Mutations at the interface of an antibody Fv with flagellar assembly protein H

The target was flagellar assembly protein H from Pelotomaculum sp. PtaU1.Bin035: MIEKAKRDEVSALAGARAEGKAEGKAEGRAEGKAEGRQEAICMYLRARFGDASQGLQQQIGEISKLEALDKIINKIYTANSLEEARAVIDGATK

The starting Fv, with its heavy chain (HC) and light chain (LC) each numbered sequentially, was: VH: QVQLKQSGPGLVQPSQSLSITCTVSGFFLILYGIHWVRQSPGKGLEWLGVISPDGSSTYNTPFTSRLSINKDNSKSQVFFKMNSLQSNDTAIYYCARGALLKGDYMKYWGQGTLVTVSA VL: DILLTQSPVILSVSPGERVSFSCRASQSISNKLHWYQQRTNGSPRLLIKYANTLVDGIPSRFSGSGSGTDFTLSINSVESEDIADYYCQQSYTNTLTFGAGTKLELK

The predicted pose of the binder on its target:
Amino acid sequence: MIEKAKRDEVSALAGARAEGKAEGKAEGRAEGKAEGRQEAICMYLRARFGDASQGLQQQIGEISKLEALDKIINKIYTANSLEEARAVIDGATK
Amino acid sequence: QVQLKQSGPGLVQPSQSLSITCTVSGFFLILYGIHWVRQSPGKGLEWLGVISPDGSSTYNTPFTSRLSINKDNSKSQVFFKMNSLQSNDTAIYYCARGALLKGDYMKYWGQGTLVTVSA
Amino acid sequence: DILLTQSPVILSVSPGERVSFSCRASQSISNKLHWYQQRTNGSPRLLIKYANTLVDGIPSRFSGSGSGTDFTLSINSVESEDIADYYCQQSYTNTLTFGAGTKLELK
Repeated sequence: MIEKAKRDEVSALAGARAEGKAEGKAEGRAEGKAEGRQEAICMYLRARFGDASQGLQQQIGEISKLEALDKIINKIYTANSLEEARAVIDGATK
Repeated sequence: QVQLKQSGPGLVQPSQSLSITCTVSGFFLILYGIHWVRQSPGKGLEWLGVISPDGSSTYNTPFTSRLSINKDNSKSQVFFKMNSLQSNDTAIYYCARGALLKGDYMKYWGQGTLVTVSA
Repeated sequence: DILLTQSPVILSVSPGERVSFSCRASQSISNKLHWYQQRTNGSPRLLIKYANTLVDGIPSRFSGSGSGTDFTLSINSVESEDIADYYCQQSYTNTLTFGAGTKLELK
């Protein structure tokens, strides 16, 4: 219930106006830079897990190595819970 | 600059397999599904399936037993494979980018791959 | 599967005329109806999403209307570059379907 209130911002990603803004942001980032990867992973986490993923999103923002971000990009969709998502992110930074 | 570029052979023999690679740029595959659509004179535009941001694939019912769609997110590649092709599978095959995190409309399309199944 | 019936099969109009394309769904699909243009030798091009939302970069002479089962694409003043096939597509169900298309010709 509380997670649904913060998920209103994530649900707005599916709304027409918020979708247009989010789509422009996702396409405007440089694909070959860490910043673009970080934003894409954070948008995925927010859409999948909502506000409960805020801690993981903050952790992603601190990862600058492209290799680590690419590992996360390749594995994060296999996570079915925040606990599994945390394991994927933690495992990529070793 | 969103782009979808398709590869793959143009001529396939009956009962053989078709493989097409869709290489994308300007967006991340964890945010967008990639749809596959073919176009033929007999059936027009026909939706074949989609691979979603979460890596799950959904196939149109007639193709469930012979279609496989996979991807590599970090290489920005989507792999289309269809088995047991027959002459009525002759068509132009497209990959297309779906809506952000949804499987609704298809805004950006590949150039198409003409596939001819010989007699 | 949802059947989309487009009519007419062919529209022949003069430049500058208003034209309308019809798409009828076999069941209510809410506003989950999208319109595409396909020029000769080209890939489909998204024009309208969600029945009436014009896609960025599409000329304002294109508009869409309808909901439920009856949908219309309109061009308020046809130009020569509008010669193409036009398709509707629904996303109400997990199995996406297309209409058979309407061909636009100029006289």

All structures and binding changes were computed, reflecting predictions of each variant's interface rather than measurements.

The first round combined HC Gly55→Pro with HC Leu100→Val, and the predicted verdict was a loss. HC Gly55 had only grazed target Tyr77, whereas HC Leu100 had lain against target Ala22, Glu23 and Met43. The variant could not be placed reliably on the target. Proline may have strained the CDR-H2 backbone, or the shorter valine may have fallen short of its partners, but the two effects could not be separated. The starting design remained the current lead.

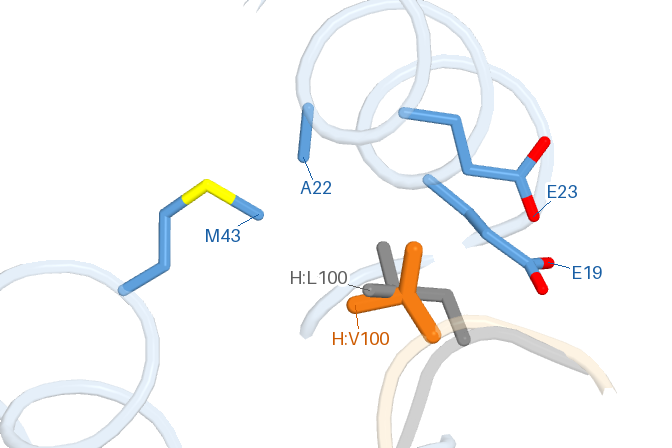
HC Leu100→Val near target Glu19, Ala22, Glu23 and Met43, with the old side chain in gray, the new one in orange and target residues in blue. Here and below, any dashes link polar atoms that lie close in one sampled model; the discussion ignores those that don't recur across predictions.

With HC Asp54→Tyr and HC Leu101→Tyr, the modelled complex was likely tighter than that of the current lead. In CDR-H2, the aspartate had scarcely reached target Tyr44 and Tyr77, while its replacement packed against target Val10, Tyr44 and Arg48. In CDR-H3, HC Tyr101 kept the leucine's contact with target Ala47, added target Val10 and hydrogen-bonded to the backbone of target Met43. Tyrosine offers both a broad ring and a hydroxyl, which plausibly suited these partly polar surroundings. Neither mutation could be credited alone, and both were carried forward.

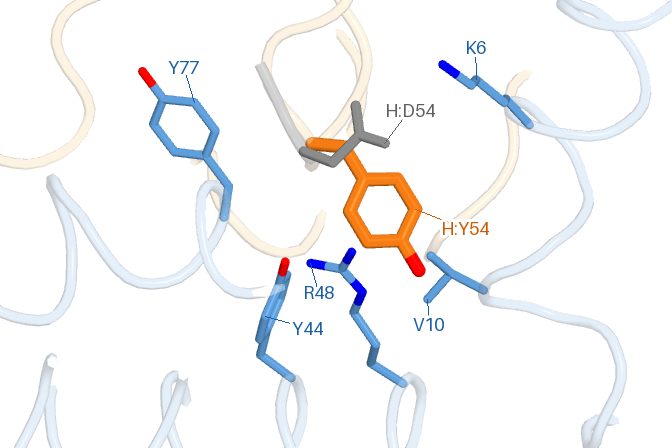
HC Asp54→Tyr with target Lys6, Val10, Tyr44, Arg48 and Tyr77.

Predicted binding after HC Gly55→His was far better than that of the current lead. Glycine, lacking a side chain, had made only marginal contact with target Tyr77, whereas histidine packed against it. Contact between two aromatic side chains probably supplied the gain, which came even though HC Leu100 lost its contact with target Glu23. This variant became the current lead.

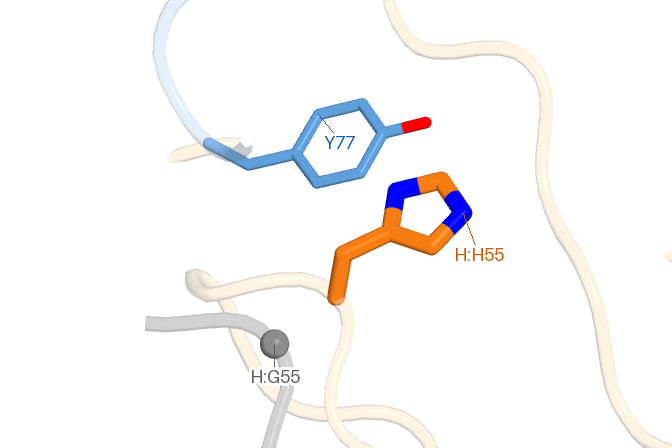
HC Gly55→His beside target Tyr77.

When it came to HC Tyr105→Phe, computed binding stayed about where it was. This CDR-H3 tyrosine had only brushed target Glu19 and Glu23, and phenylalanine made no lasting contact, suggesting that the hydroxyl contributed little here. Elsewhere, HC Leu100 regained target Glu23, HC Lys102 formed a salt bridge with target Glu19, and HC Tyr101 lost target Val10. The mutation was not kept.

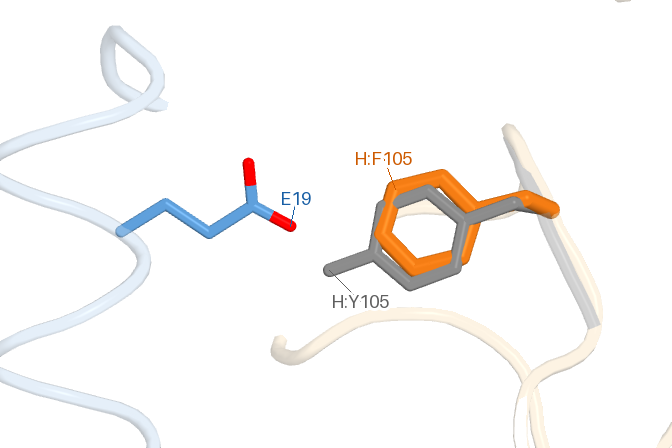
HC Tyr105→Phe near target Glu19, with the earlier binder superimposed on the new pose.

For HC Gly103→Arg, the predicted verdict was neutral. Neither residue engaged the target consistently from this CDR-H3 position, so the added charge apparently found no partner. Contacts of HC Leu31 with target Tyr44 and of HC Tyr101 with target Val10 lapsed without evident cost. The current lead was unchanged.

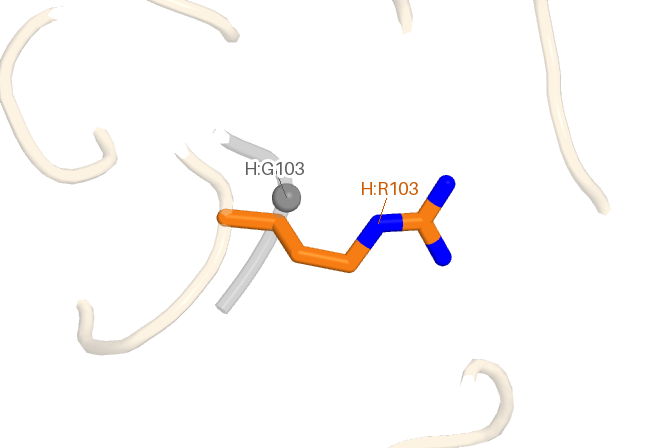
HC Gly103→Arg, with no target residue close enough to be drawn.

The complex bearing HC Phe28→Ser was predicted to be far looser than that of the current lead. In CDR-H1, the phenylalanine had rested on target Glu31, Gly36, Arg37 and Ala40, and with serine no dependable binding pose emerged. Glycine and alanine leave room on a helix face for a large ring, and a small polar side chain probably left that space unfilled. The mutation was discarded.

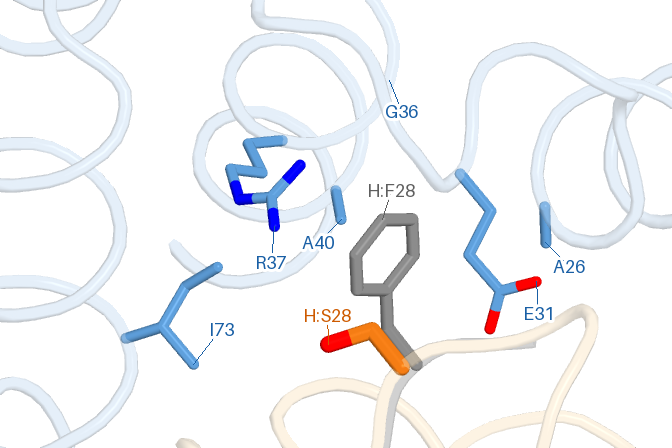
HC Phe28→Ser, overlaid on the earlier pose, with target Glu31, Gly36, Arg37, Ala40 and Ile73.

Modelled binding after HC Tyr105→His was on par with that of the current lead, which was retained. Like phenylalanine, histidine made no persistent contact where tyrosine had skimmed target Glu19 and Glu23. Again HC Leu100 recovered target Glu23 and HC Tyr101 lost target Val10. The similar results for three different rings suggested that this position was peripheral.

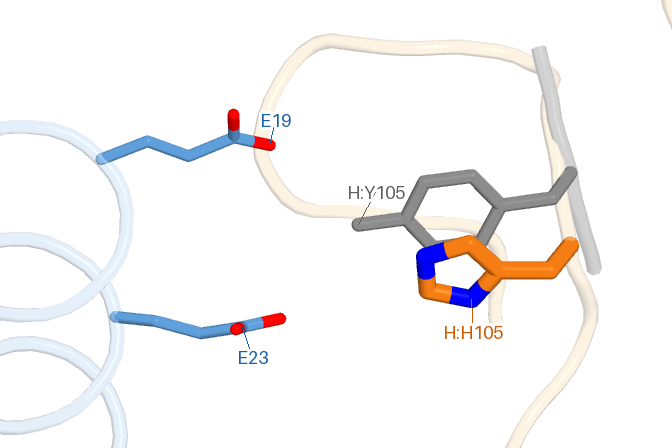
HC Tyr105→His near target Glu19 and Glu23.

When HC Phe28→Gln was paired with HC Arg97→His, predicted binding became much worse, and the variant had no well-defined position on the target. The pair removed both the ring covering target Gly36 and Ala40 and the salt bridges from HC Arg97, at the base of CDR-H3, to target Glu23 and Glu27. Histidine is shorter than arginine and mostly uncharged, making it an unlikely substitute. Either mutation could have been responsible, and neither was kept.

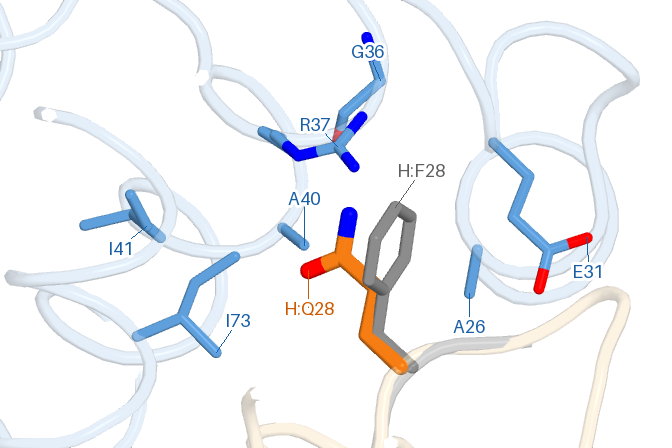
HC Phe28→Gln, overlaid on the earlier pose, among target Ala26, Glu31, Gly36, Arg37 and Ala40.

The computed verdict on HC Leu31→Phe was a large loss. This CDR-H1 leucine had nestled among target Ala26, Ala40, Met43 and Tyr44, whereas the variant yielded no trustworthy pose. Since both side chains are hydrophobic, shape was the likelier cause, with a rigid, wider ring crowding a space that leucine already filled. Leucine was retained.

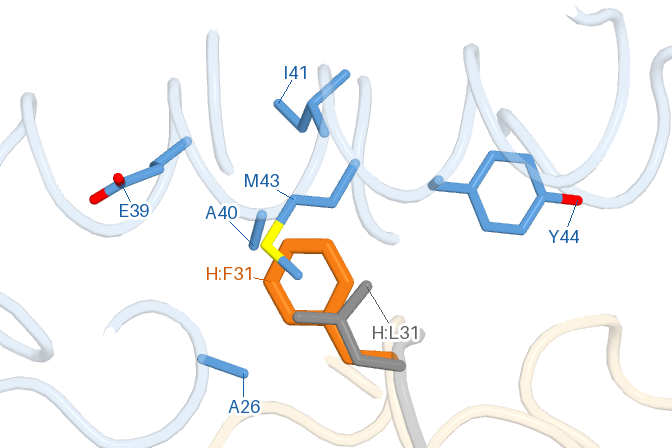
HC Leu31→Phe, overlaid on the earlier pose, with target Ala26, Ala40, Met43 and Tyr44.

With HC Phe28→Gln and HC His55→Leu, the modelled complex was likely much looser than that of the current lead. The original rings had packed on the target surface around Gly36 and on target Tyr77, respectively, and without them the pose was uncertain. Glutamine at HC position 28 had now appeared in two weakened variants, but never alone, so the effect of leucine at HC position 55 remained unknown. Both mutations were dropped.

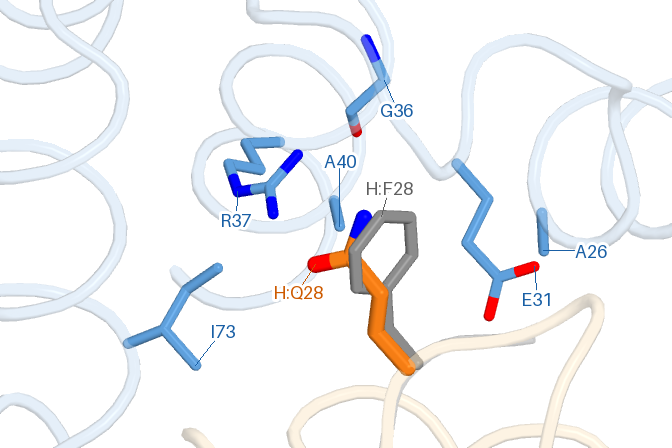
HC Phe28→Gln from the pairing with HC His55→Leu, overlaid on the earlier pose near target Glu31, Gly36, Arg37 and Ala40.

Predicted binding after HC Phe28→Pro and HC His55→Gly was far worse than that of the current lead, and no reliable pose was found. The return to glycine undid the earlier gain at target Tyr77. Proline, besides restricting the backbone, was presumably too compact to span target Glu31, Gly36, Arg37 and Ala40. Its own share of the loss was not isolated, and the current lead stood.

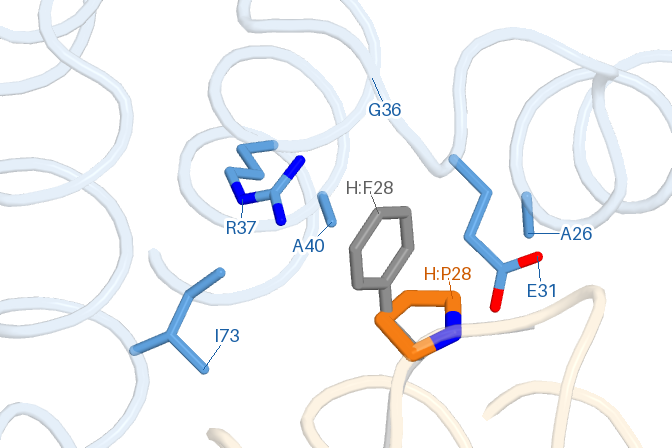
HC Phe28→Pro, overlaid on the earlier pose, with target Glu31, Gly36, Arg37 and Ala40.

As for HC Ile30→Asn, computed binding fell sharply. The CDR-H1 isoleucine had sat against target Ala40, Ile41, Tyr44 and Ile73, a distinctly hydrophobic patch, and the variant could not be positioned with confidence. Asparagine is of similar size, but burying its amide there would probably have cost hydrogen bonds to water with little in return. The mutation was rejected.

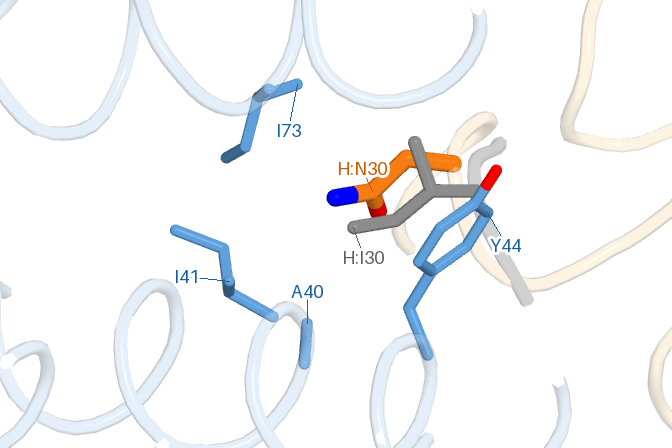
HC Ile30→Asn, overlaid on the earlier pose, with target Ala40, Ile41, Tyr44 and Ile73.

For HC Arg97→Ser, the predicted verdict was a loss. The salt bridges to target Glu23 and Glu27 disappeared, and serine made no stable contact. The backbone of HC Phe27 gained a hydrogen bond to target Glu31, and HC Tyr32 both packed on and hydrogen-bonded to target Glu27. These neutral contacts apparently could not replace a long, positive side chain between two carboxylates, and arginine was kept.

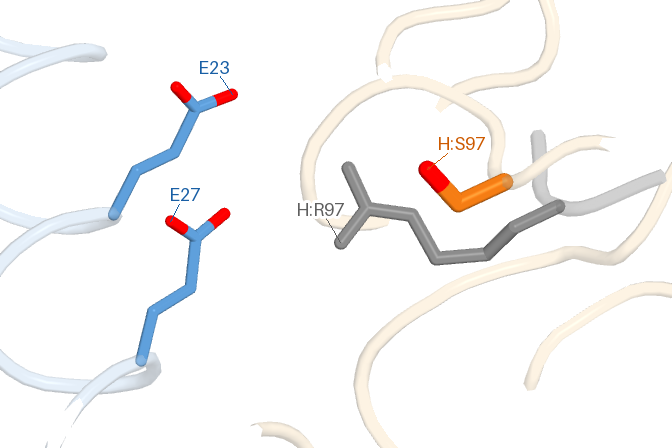
HC Arg97→Ser with target Glu23 and Glu27.

The complex bearing HC Tyr54→Trp was predicted to be tighter than that of the current lead. The tyrosine had by then been packing on target Lys6, Tyr44 and Arg48. Tryptophan retained the latter two, while HC Leu100 regained target Glu23. The contacts alone did not explain the gain, although the larger indole may have covered the target's aromatic ring and arginine side chain more fully. This variant became the current lead.

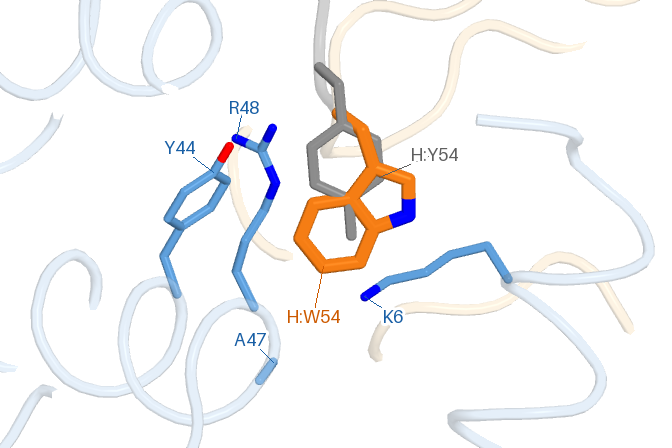
HC Tyr54→Trp with target Lys6, Tyr44, Ala47 and Arg48.

Modelled binding after HC Lys102→Gln was comparable to that of the current lead. The CDR-H3 lysine had packed on target Ser11 and formed a salt bridge with target Glu19, whereas glutamine hydrogen-bonded to the same glutamate. A neutral donor therefore seemed sufficient at this position. The mutation was not adopted.

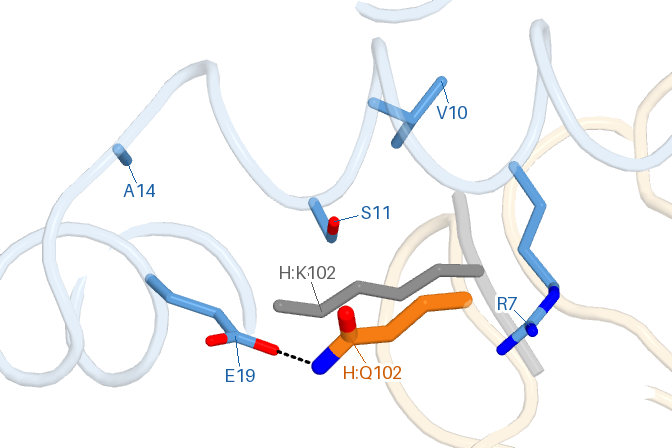
HC Lys102→Gln near target Ser11 and Glu19.

When it came to HC Tyr101→Val, predicted binding got much worse. The tyrosine had hydrogen-bonded to the backbone of target Met43 and packed on target Ala47, but valine merely grazed target Arg7 and Ala47. HC Trp54 picked up target Ala47, and HC Tyr105 lost a hydrogen bond to target Glu19. Valine probably lacked both the reach and the hydroxyl that suited this site, and tyrosine was retained.

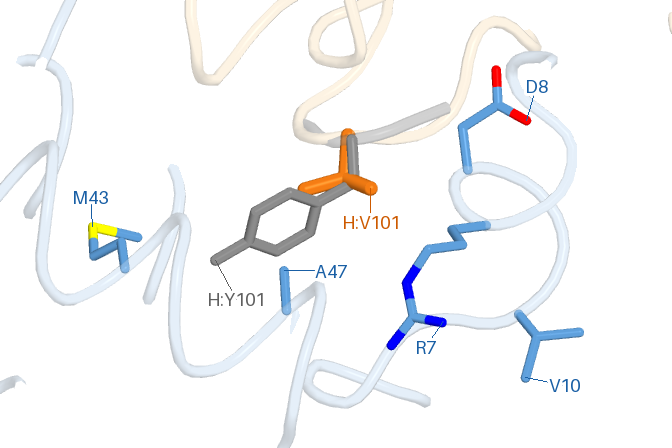
HC Tyr101→Val with target Arg7, Val10, Met43 and Ala47.

The computed verdict on HC Phe28→Leu was a large loss. Leucine kept target Arg37 and Ala40 and added target Ala30, but gave up target Glu31, Gly36 and Ile73. HC Tyr105 also lost its hydrogen bond to target Glu19. Taken with the serine result, this suggested that hydrophobicity was not enough and that the site favored a broad, flat ring. The mutation was not kept.

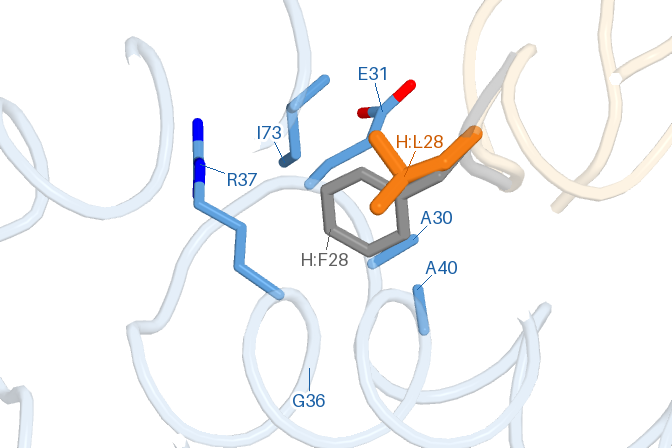
HC Phe28→Leu with target Ala30, Glu31, Gly36, Arg37, Ala40 and Ile73.

The best design overall carried HC Asp54→Trp, Gly55→His and Leu101→Tyr, and was predicted to bind far better than the starting Fv, with a confidently modelled interface: VH: QVQLKQSGPGLVQPSQSLSITCTVSGFFLILYGIHWVRQSPGKGLEWLGVISPWHSSTYNTPFTSRLSINKDNSKSQVFFKMNSLQSNDTAIYYCARGALYKGDYMKYWGQGTLVTVSA VL: DILLTQSPVILSVSPGERVSFSCRASQSISNKLHWYQQRTNGSPRLLIKYANTLVDGIPSRFSGSGSGTDFTLSINSVESEDIADYYCQQSYTNTLTFGAGTKLELK

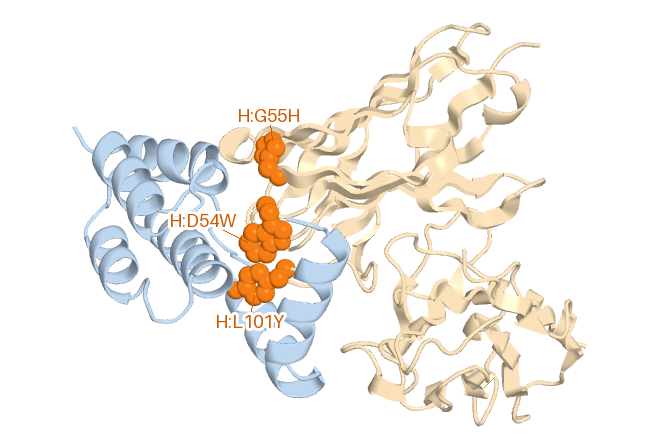
The whole final complex, with the target in pale blue, the binder in pale orange and side chains that differ from the start as orange spheres.

The predictions favored an interface carried by the HC, with the LC unchanged and making no consistent contact. In CDR-H1, they favored phenylalanine at position 28 over target Gly36 and Ala40, a hydrophobic isoleucine at 30 against target Ile41 and Ile73, and leucine at 31 beside target Met43. In CDR-H2, they favored a large aromatic at 54 against target Tyr44 and Arg48, and histidine at 55 against target Tyr77. In CDR-H3, they favored arginine at 97 for target Glu23 and Glu27, and tyrosine at 101 reaching the backbone of target Met43. HC Leu100 and the framework residues HC Asn73 and Ser74 also made contacts, but were never varied alone, while HC positions 102, 103 and 105 tolerated the substitutions tried. The predictions argued against smaller side chains at HC 28 and 101, a polar one at HC 30, added bulk at HC 31 and loss of the long, positive side chain at HC 97.